The target is an iron-only hydrogenase system regulator from Eubacteriales, or possibly one domain of it. The binding site covers a helical face, the adjacent strand and nearby loops, and the binder is a 94-residue minibinder that meets it mainly through its own strands.

Target sequence: MQQDIYIVGLIVDERGSKAPEVQQIITRYGNSILCRNGIPSPSRERGIITLTMEATPEEYGKMKSELNSIDGVTVESIHFSQQETFQVCKSN

Starting binder sequence: MQVMIVPRGDRARVDLDVWGGGAFEQITIIIPLSKVEKVKKVVKDHARRISDKVYVNEAPGGNASVYADLEKYSPEEQIAKLRKAYRLVLEAAQ

Computed backbone of the complex, before any changes:
């Protein structure tokens, strides 16, 4: 399976009450997470989590779905497809 | 306070952070794989000493995390608790 790169942002409203559930899900996908950072929102009780993931589209989609099922969690990402490409003018 | 431990090859990544309510600090270190279980124990013991609400997650493949609610502490105290966790991890990973 080809693994792609996802740059993922999570906003977690009411961080104190939702962070354990978010952490539980993220832990299951830890092998696909290259980097994780948490940043508080100074003006609100919400958390910002950024992830850099190397995962299949199926694996990322499962994690996103689980996270989005938590009330107050928003997930957005930038997706870079990593496909081997034969360029006619270069290799074949 | 959140700590995630991700074994990978002969090493493991340990991510430690606290954030919310004006507190913010994050630390990432790499430890030998052979020290992961000792580090897990040290982090769990520390979390349970400082918080009445501790959640421990263990996943297939060896990923683990510890969450400790530090809401009762000031932002400065939360950062101090995180830095203590970091020192304990370093000591356990020796």
């Amino acid at each position: 399976m080809q693994q792609d790169i996802y740059i993922v942002g999570l906003i977690v409203d009411e961080r104190g009450s939702k962070a354990p559930e978010v952490q539980q899900i993220i832990t299951r996908y830890g092998n696909s997470i290259l980097c994780r950072n948490g940043i508080p929102s100074p003006s609100r009780e919400r958390g910002i989590i950024t992830l850099t993931m190397e995962a299949t589209p199926e694996e990322y989609g499962k994690m996103k779905s689980e996270l989005n099922s938590i009330d107050g969690v928003t997930v957005e990402s930038i997706h870079f497809s990593q496909q081997e490409t034969f360029q006619v003018c270069k290799s074949n | 306070m959140q700590v995630m431990i991700v074994p990978r090859g002969d090493r493991a990544r340990v991510d430690l952070d606290v954030w919310g309510g004006g507190a913010f600090e994050q630390i990432t270190i790499i430890i030998p794989l052979s020290k992961v279980e000792k580090v897990k124990k040290v982090v769990k013991d520390h979390a349970r000493r400082i918080s009445d609400k501790v959640y421990v997650n263990e996943a297939p493949g060896g990923n683990a995390s510890v969450y400790a609610d530090l809401e009762k502490y000031s932002p400065e105290e939360q950062i101090a608790k995180l830095r203590k966790a970091y020192r304990l991890v370093l000591e356990a990973a020796q």

On the target, the helical part of the site runs from Arg15 to Asn31 and the strand part from Leu34 to Pro40. All structures and effects on binding described here are computed, and none is measured. Each round makes one or more swaps in the binder and compares the result with the baseline, the best design up to that point.

## Round 1: N57F

With N57F, predicted affinity rises over the starting design. Asn57, on the binder's fourth strand, touches only target Gln24, whereas the phenylalanine lies against Pro20, Gln23 and Gln24. The ring probably helps by covering the proline and the aliphatic parts of the glutamines, which offer nonpolar surface despite their polar tips. N57F enters the baseline.

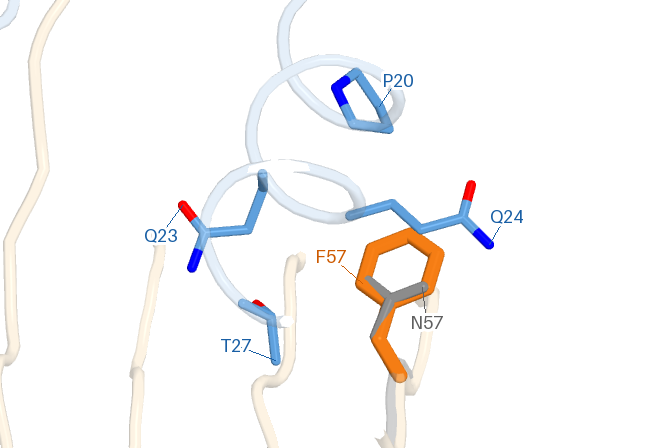
N57F is shown with target Pro20, Gln23, Gln24 and Thr27, with the old side chain in gray, the new one in orange and target residues in blue. The close-ups each come from a single predicted structure, whose polar contacts are dashed; the description keeps to bonds found in a majority of the models.

## Round 2: Q26N

Q26N is expected to enhance affinity and is carried forward. This third-strand residue stays against target Asn37, and the shorter amide adds a hydrogen bond to the backbone of target Gly38. Elsewhere, binder Gln2 gains a hydrogen bond to target Arg36, and binder Trp19 reaches target Ala19. Removing a methylene seems to place the amide at a better distance from the target strand.

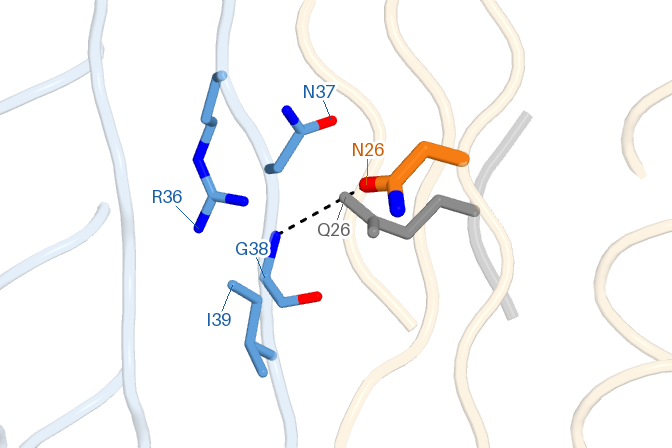
Q26N is shown beside target Arg36, Asn37, Gly38 and Ile39.

## Round 3: R8N

R8N leaves predicted affinity about the same, so the baseline keeps arginine. On the binder's first strand, Arg8 donates a hydrogen bond to the backbone of target Asn31, while asparagine makes no lasting contact. The backbone of binder Pro7 bonds to Asn31 instead, which may compensate, although hydrogen bonds from binder Gln2 to target Arg36 and from binder Ser65 to target Gln23 also disappear.

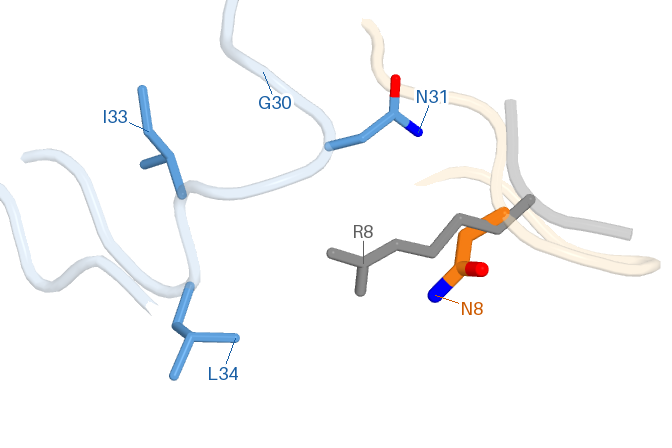
R8N is shown with target Gly30, Asn31, Ile33 and Leu34.

## Round 4: F57R

Predicted affinity falls sharply with F57R. The arginine touches and hydrogen-bonds to target Gln24 but gives up the ring's contacts with Pro20 and Gln23, and binder Ser65 loses its hydrogen bond to Gln23. A flexible, charged side chain is apparently a poor substitute for a flat nonpolar one here, even when it finds a polar partner. Phe57 stays.

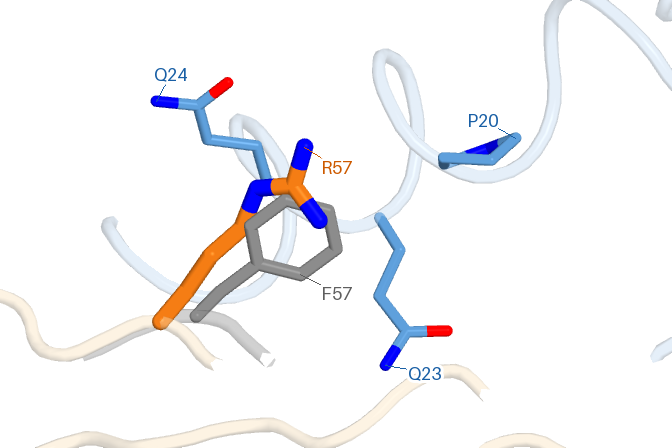
F57R is shown against target Pro20, Gln23 and Gln24.

## Round 5: S65Y

S65Y ranks far worse than the baseline and is dropped. Ser65, on the binder's fifth strand, hydrogen-bonds to target Gln23 and Thr27; tyrosine touches both but bonds to neither. Neighboring contacts shift as well: among other changes, binder Phe57 leaves target Pro20 and binder Tyr55 picks up target Gln24. The large ring probably disturbs the fit against the helix, where a small hydroxyl sits comfortably.

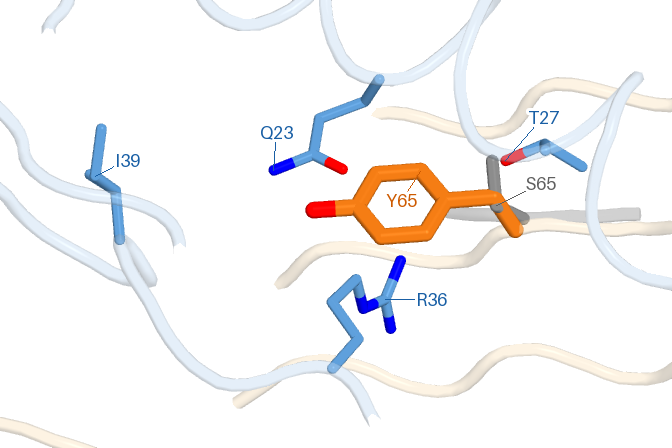
S65Y is shown with target Gln23, Thr27, Arg36 and Ile39.

## Round 6: G22A

By the score, G22A is about level with the baseline, and it is not adopted. Gly22 lies in a binder loop and only grazes target Pro40. Alanine has no persistent contact, so its methyl group appears to add nothing to the interface. Binder Trp19 loses touch with target Ala19 at no evident cost.

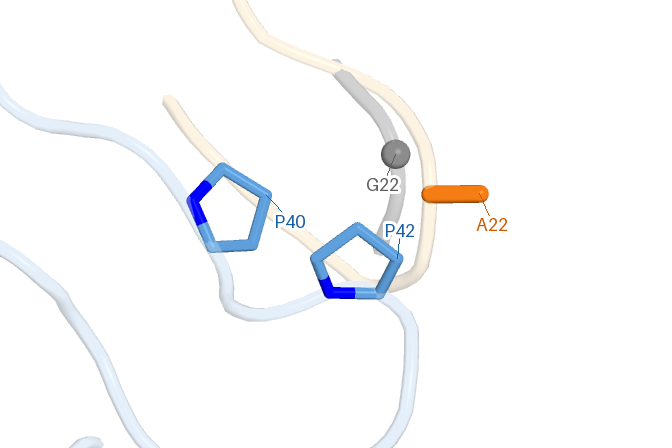
G22A is shown near target Pro40 and Pro42.

## Round 7: D17L+K53L

D17L+K53L is expected neither to help nor to hurt, and the baseline stands. On the binder's second strand, Asp17 forms a salt bridge with target Arg36, whereas leucine simply rests against that arginine. Binder Met4 also gains contact with target Thr27 and Arg36. Binder loop position 53 stays off the target as either lysine or leucine. The added packing may offset the lost charge pair, though neither swap is tested alone.

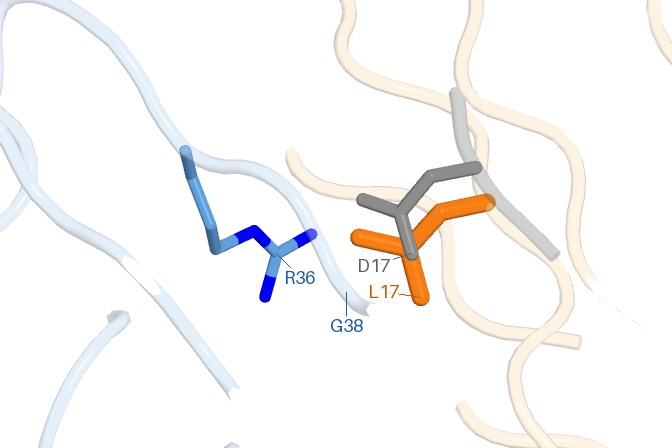
D17L is shown with target Arg36 and Gly38.

## Round 8: F57S

F57S is expected to reduce affinity, so phenylalanine is retained. Like the original asparagine, serine reaches target Gln24 but not Pro20 or Gln23. Asparagine, arginine and serine all miss these residues and all rank below phenylalanine, which supports the inference that this position needs to cover the helix broadly.

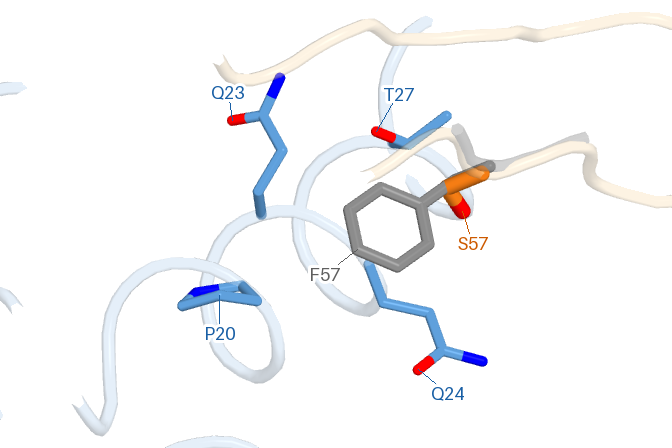
F57S is shown beside target Pro20, Gln23, Gln24 and Thr27.

## Round 9: Q2F+G21K

Predicted affinity holds roughly steady with Q2F+G21K, and neither swap is kept. On the binder's first strand, Phe2 preserves the glutamine's contacts with target Gln23 and Arg36 but cannot hydrogen-bond to Arg36. Binder Lys21 reaches from its loop to target Arg44, which glycine does not. Among other shifts, the backbone of binder Trp19 bonds to target Arg15, while binder Ser65 separates from target Gln23. The gains and losses may cancel.

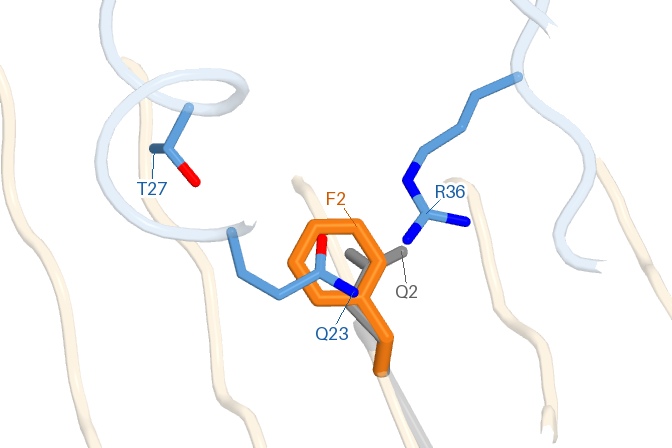
Q2F is shown with target Gln23, Thr27 and Arg36.

## Round 10: W19S+E71D

W19S+E71D is far superior by the score, and both loop swaps join the baseline. Binder Trp19 spreads over target Ala19, Gly38, Ile39, Gly47 and Ile49, while serine sits compactly against Gly38, Ile39 and Pro40. Binder Glu71 has no stable partner on the target, but the shorter aspartate forms a salt bridge with Arg15.

The gain comes despite the loss of hydrogen bonds from binder Gln2 to target Arg36 and from binder Ser65 to target Gln23. It could reflect the new charge pair, a closer fit of the loop to the target strand, or both; the paired swaps do not separate these explanations.

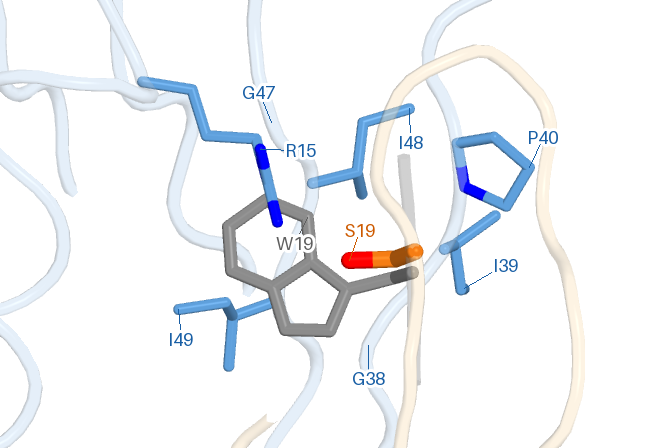
W19S is shown among target Arg15, Gly38, Ile39, Pro40, Gly47, Ile48 and Ile49.

## Round 11: R8M+S19L

R8M+S19L ranks worse than the new baseline and is set aside. Binder Arg8 now only brushes target Asn31 and Leu34, and methionine holds no contact. Binder Leu19 leaves the serine's site on target Gly38, Ile39 and Pro40 for Arg15, Gly47 and Ile49, with its backbone bonded to Arg15. Tryptophan also reaches Gly47 and Ile49, so larger residues may sit less favorably here, but the methionine could share the blame.

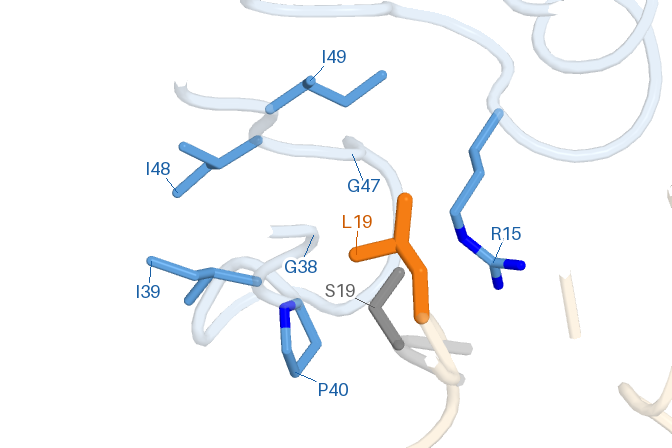
S19L is shown among target Arg15, Gly38, Ile39, Pro40, Gly47, Ile48 and Ile49.

## Round 12: Y67F

Y67F is expected to hurt, and tyrosine remains. Either ring, on the binder's fifth strand, lies against target Ala19 and Pro20. The predictions thus prefer the hydroxyl, but the contacts do not explain why.

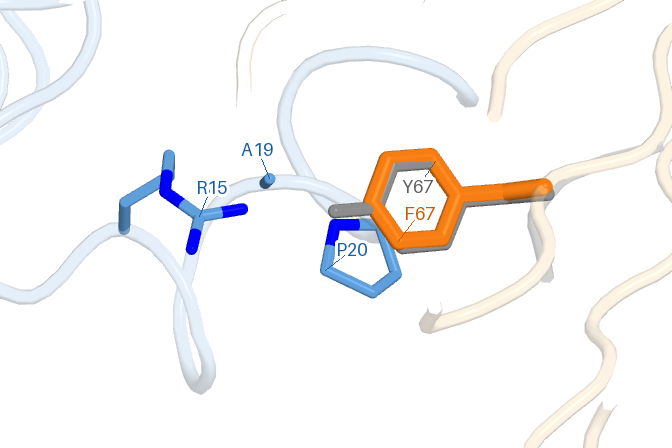
Y67F is shown with target Arg15, Ala19 and Pro20.

## Round 13: R13G

With R13G, predicted affinity falls, and the baseline is unchanged. Arg13 extends from the binder's second strand to hydrogen-bond with the backbone of target Ile33, which glycine cannot reach. Binder Gln2 also loses a hydrogen bond to target Gln23, and new contacts, including those of binder Asp15 with target Arg36, do not make up the difference. The lost bonds are a likely cause, and glycine may also loosen the strand.

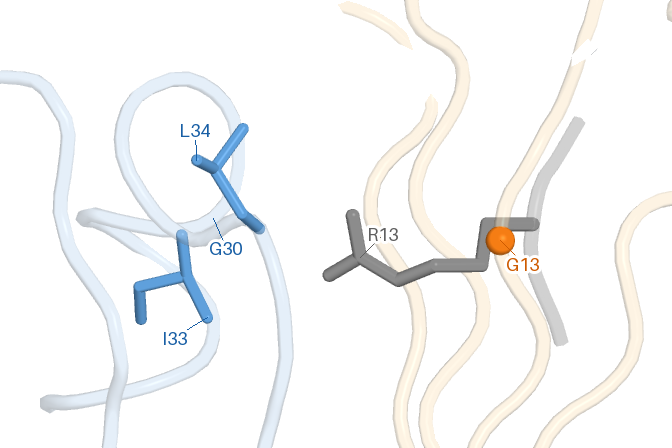
R13G is shown beside target Gly30, Ile33 and Leu34.

## Round 14: R8Y

R8Y is inferior by the score and is not taken forward. Tyrosine loses the arginine's glancing contact with target Asn31 and Leu34 and finds no replacement. Binder Arg13 and Asn63 gain contact with target Leu34 and Gly30, respectively, while binder Gln2 no longer lies against target Gln23. These small changes do not clearly explain the result, since asparagine also lacks contact here yet is tolerated on an earlier baseline.

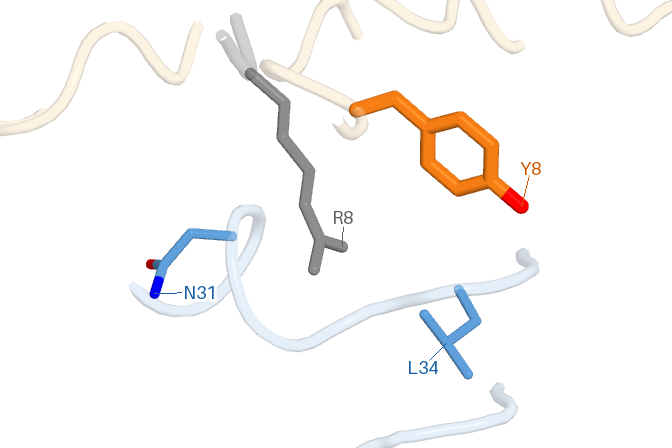
R8Y is shown with target Asn31 and Leu34.

## Round 15: G22I

G22I is expected to reduce affinity, so glycine stays. Isoleucine does not turn the glycine's faint contact with target Pro40 into a firm one. Binder Ser19 loses target Gly38, although the backbone of binder Pro7 gains a bond to target Asn31. Because alanine is tolerated in round 6, the trouble may be a bulky, branched side chain distorting the loop, though the baselines differ.

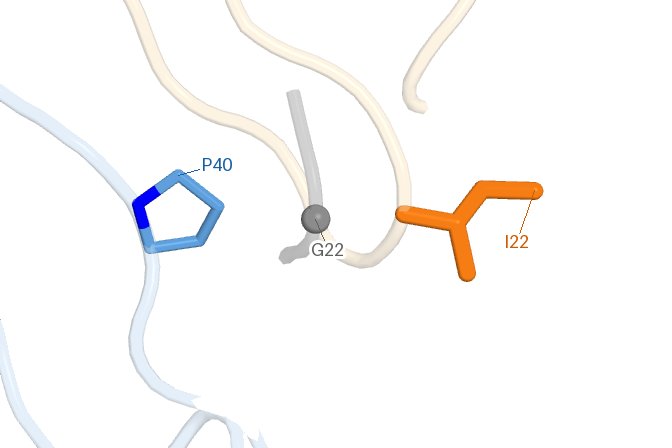
G22I is shown near target Pro40.

## Round 16: F24L

F24L ranks worse and is discarded. From its binder loop, Phe24 spans target Ile39 and Pro40, whereas leucine reaches only Pro40. Both side chains are hydrophobic, so the breadth of the ring is probably what suits this nonpolar patch.

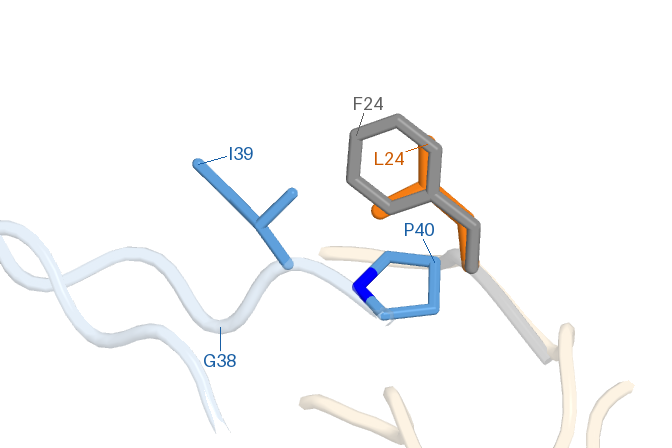
F24L is shown against target Gly38, Ile39 and Pro40.

## Round 17: Q2D+F24L

Predicted affinity falls steeply with Q2D+F24L, and the baseline is kept. Binder Leu24 again misses target Ile39, and binder Ser19 now loses target Pro40. Binder Asp2 forms a salt bridge with target Arg36 but gives up the glutamine's hydrogen bond and packing with target Gln23.

F24L alone costs less on the same baseline, so Q2D appears to add to the penalty. Target Arg36 already pairs with binder Asp17, and another carboxylate may be worth less than the contact with Gln23, which both glutamine and phenylalanine provide.

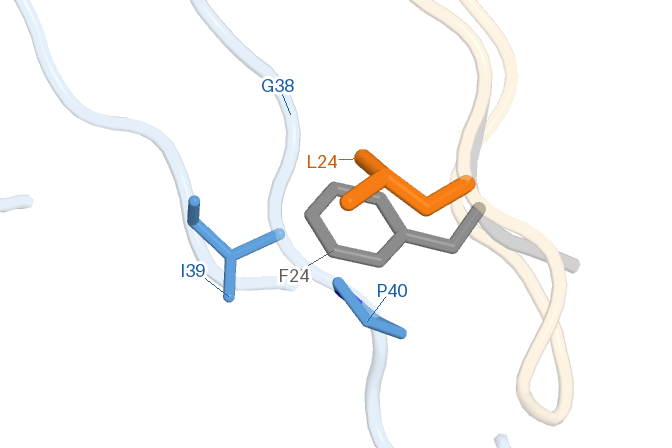
The F24L swap of this pair is shown with target Gly38, Ile39 and Pro40.

## The best design and what the target favors

The best design is the one from round 10. It carries W19S+Q26N+N57F+E71D, ranks far better than the start and has a confidently predicted interface.

Final binder sequence: MQVMIVPRGDRARVDLDVSGGGAFENITIIIPLSKVEKVKKVVKDHARRISDKVYVFEAPGGNASVYADLDKYSPEEQIAKLRKAYRLVLEAAQ

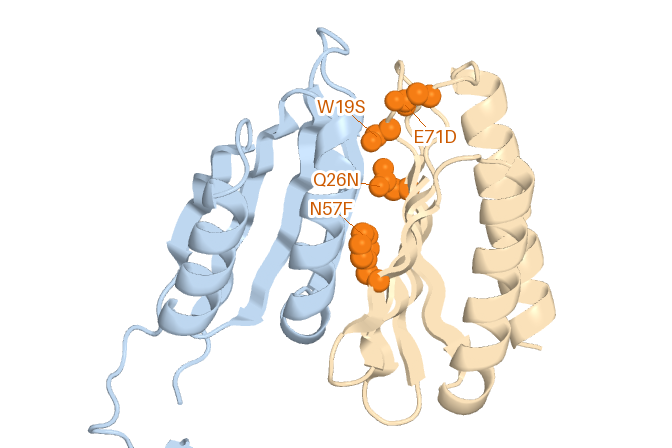
The whole final complex is shown with the target in pale blue, the binder in pale orange and the side chains that differ from the start as orange spheres.

Along the target's helical face, the predictions favor aromatic cover with a small polar residue beside it. Binder Phe57 spans target Pro20, Gln23 and Gln24, binder Tyr67 covers target Ala19 and Pro20, and binder Ser65 hydrogen-bonds to target Thr27.

In and around the target strand, they favor side chains of suitable length to bond with the backbone: binder Asn26 to target Gly38, and binder Arg13 to target Ile33. Target Ile39 and Pro40 are better served by a ring at binder position 24 than by leucine. Binder Ser19 and Asp71 are favored as a pair, the serine close to the strand and the aspartate paired with target Arg15. Binder position 2 seems to need contact with both target Gln23 and Arg36, while position 17 appears able to meet Arg36 through either charge or packing.

In the binder, the predictions argue against small polar or charged residues at 57, a large ring at 65, loss of the hydroxyl at 67, glycine at 13, tyrosine at 8, isoleucine at 22 and probably aspartate at 2. A new hydrogen bond or salt bridge is not reliably favored when it costs existing packing against the helix.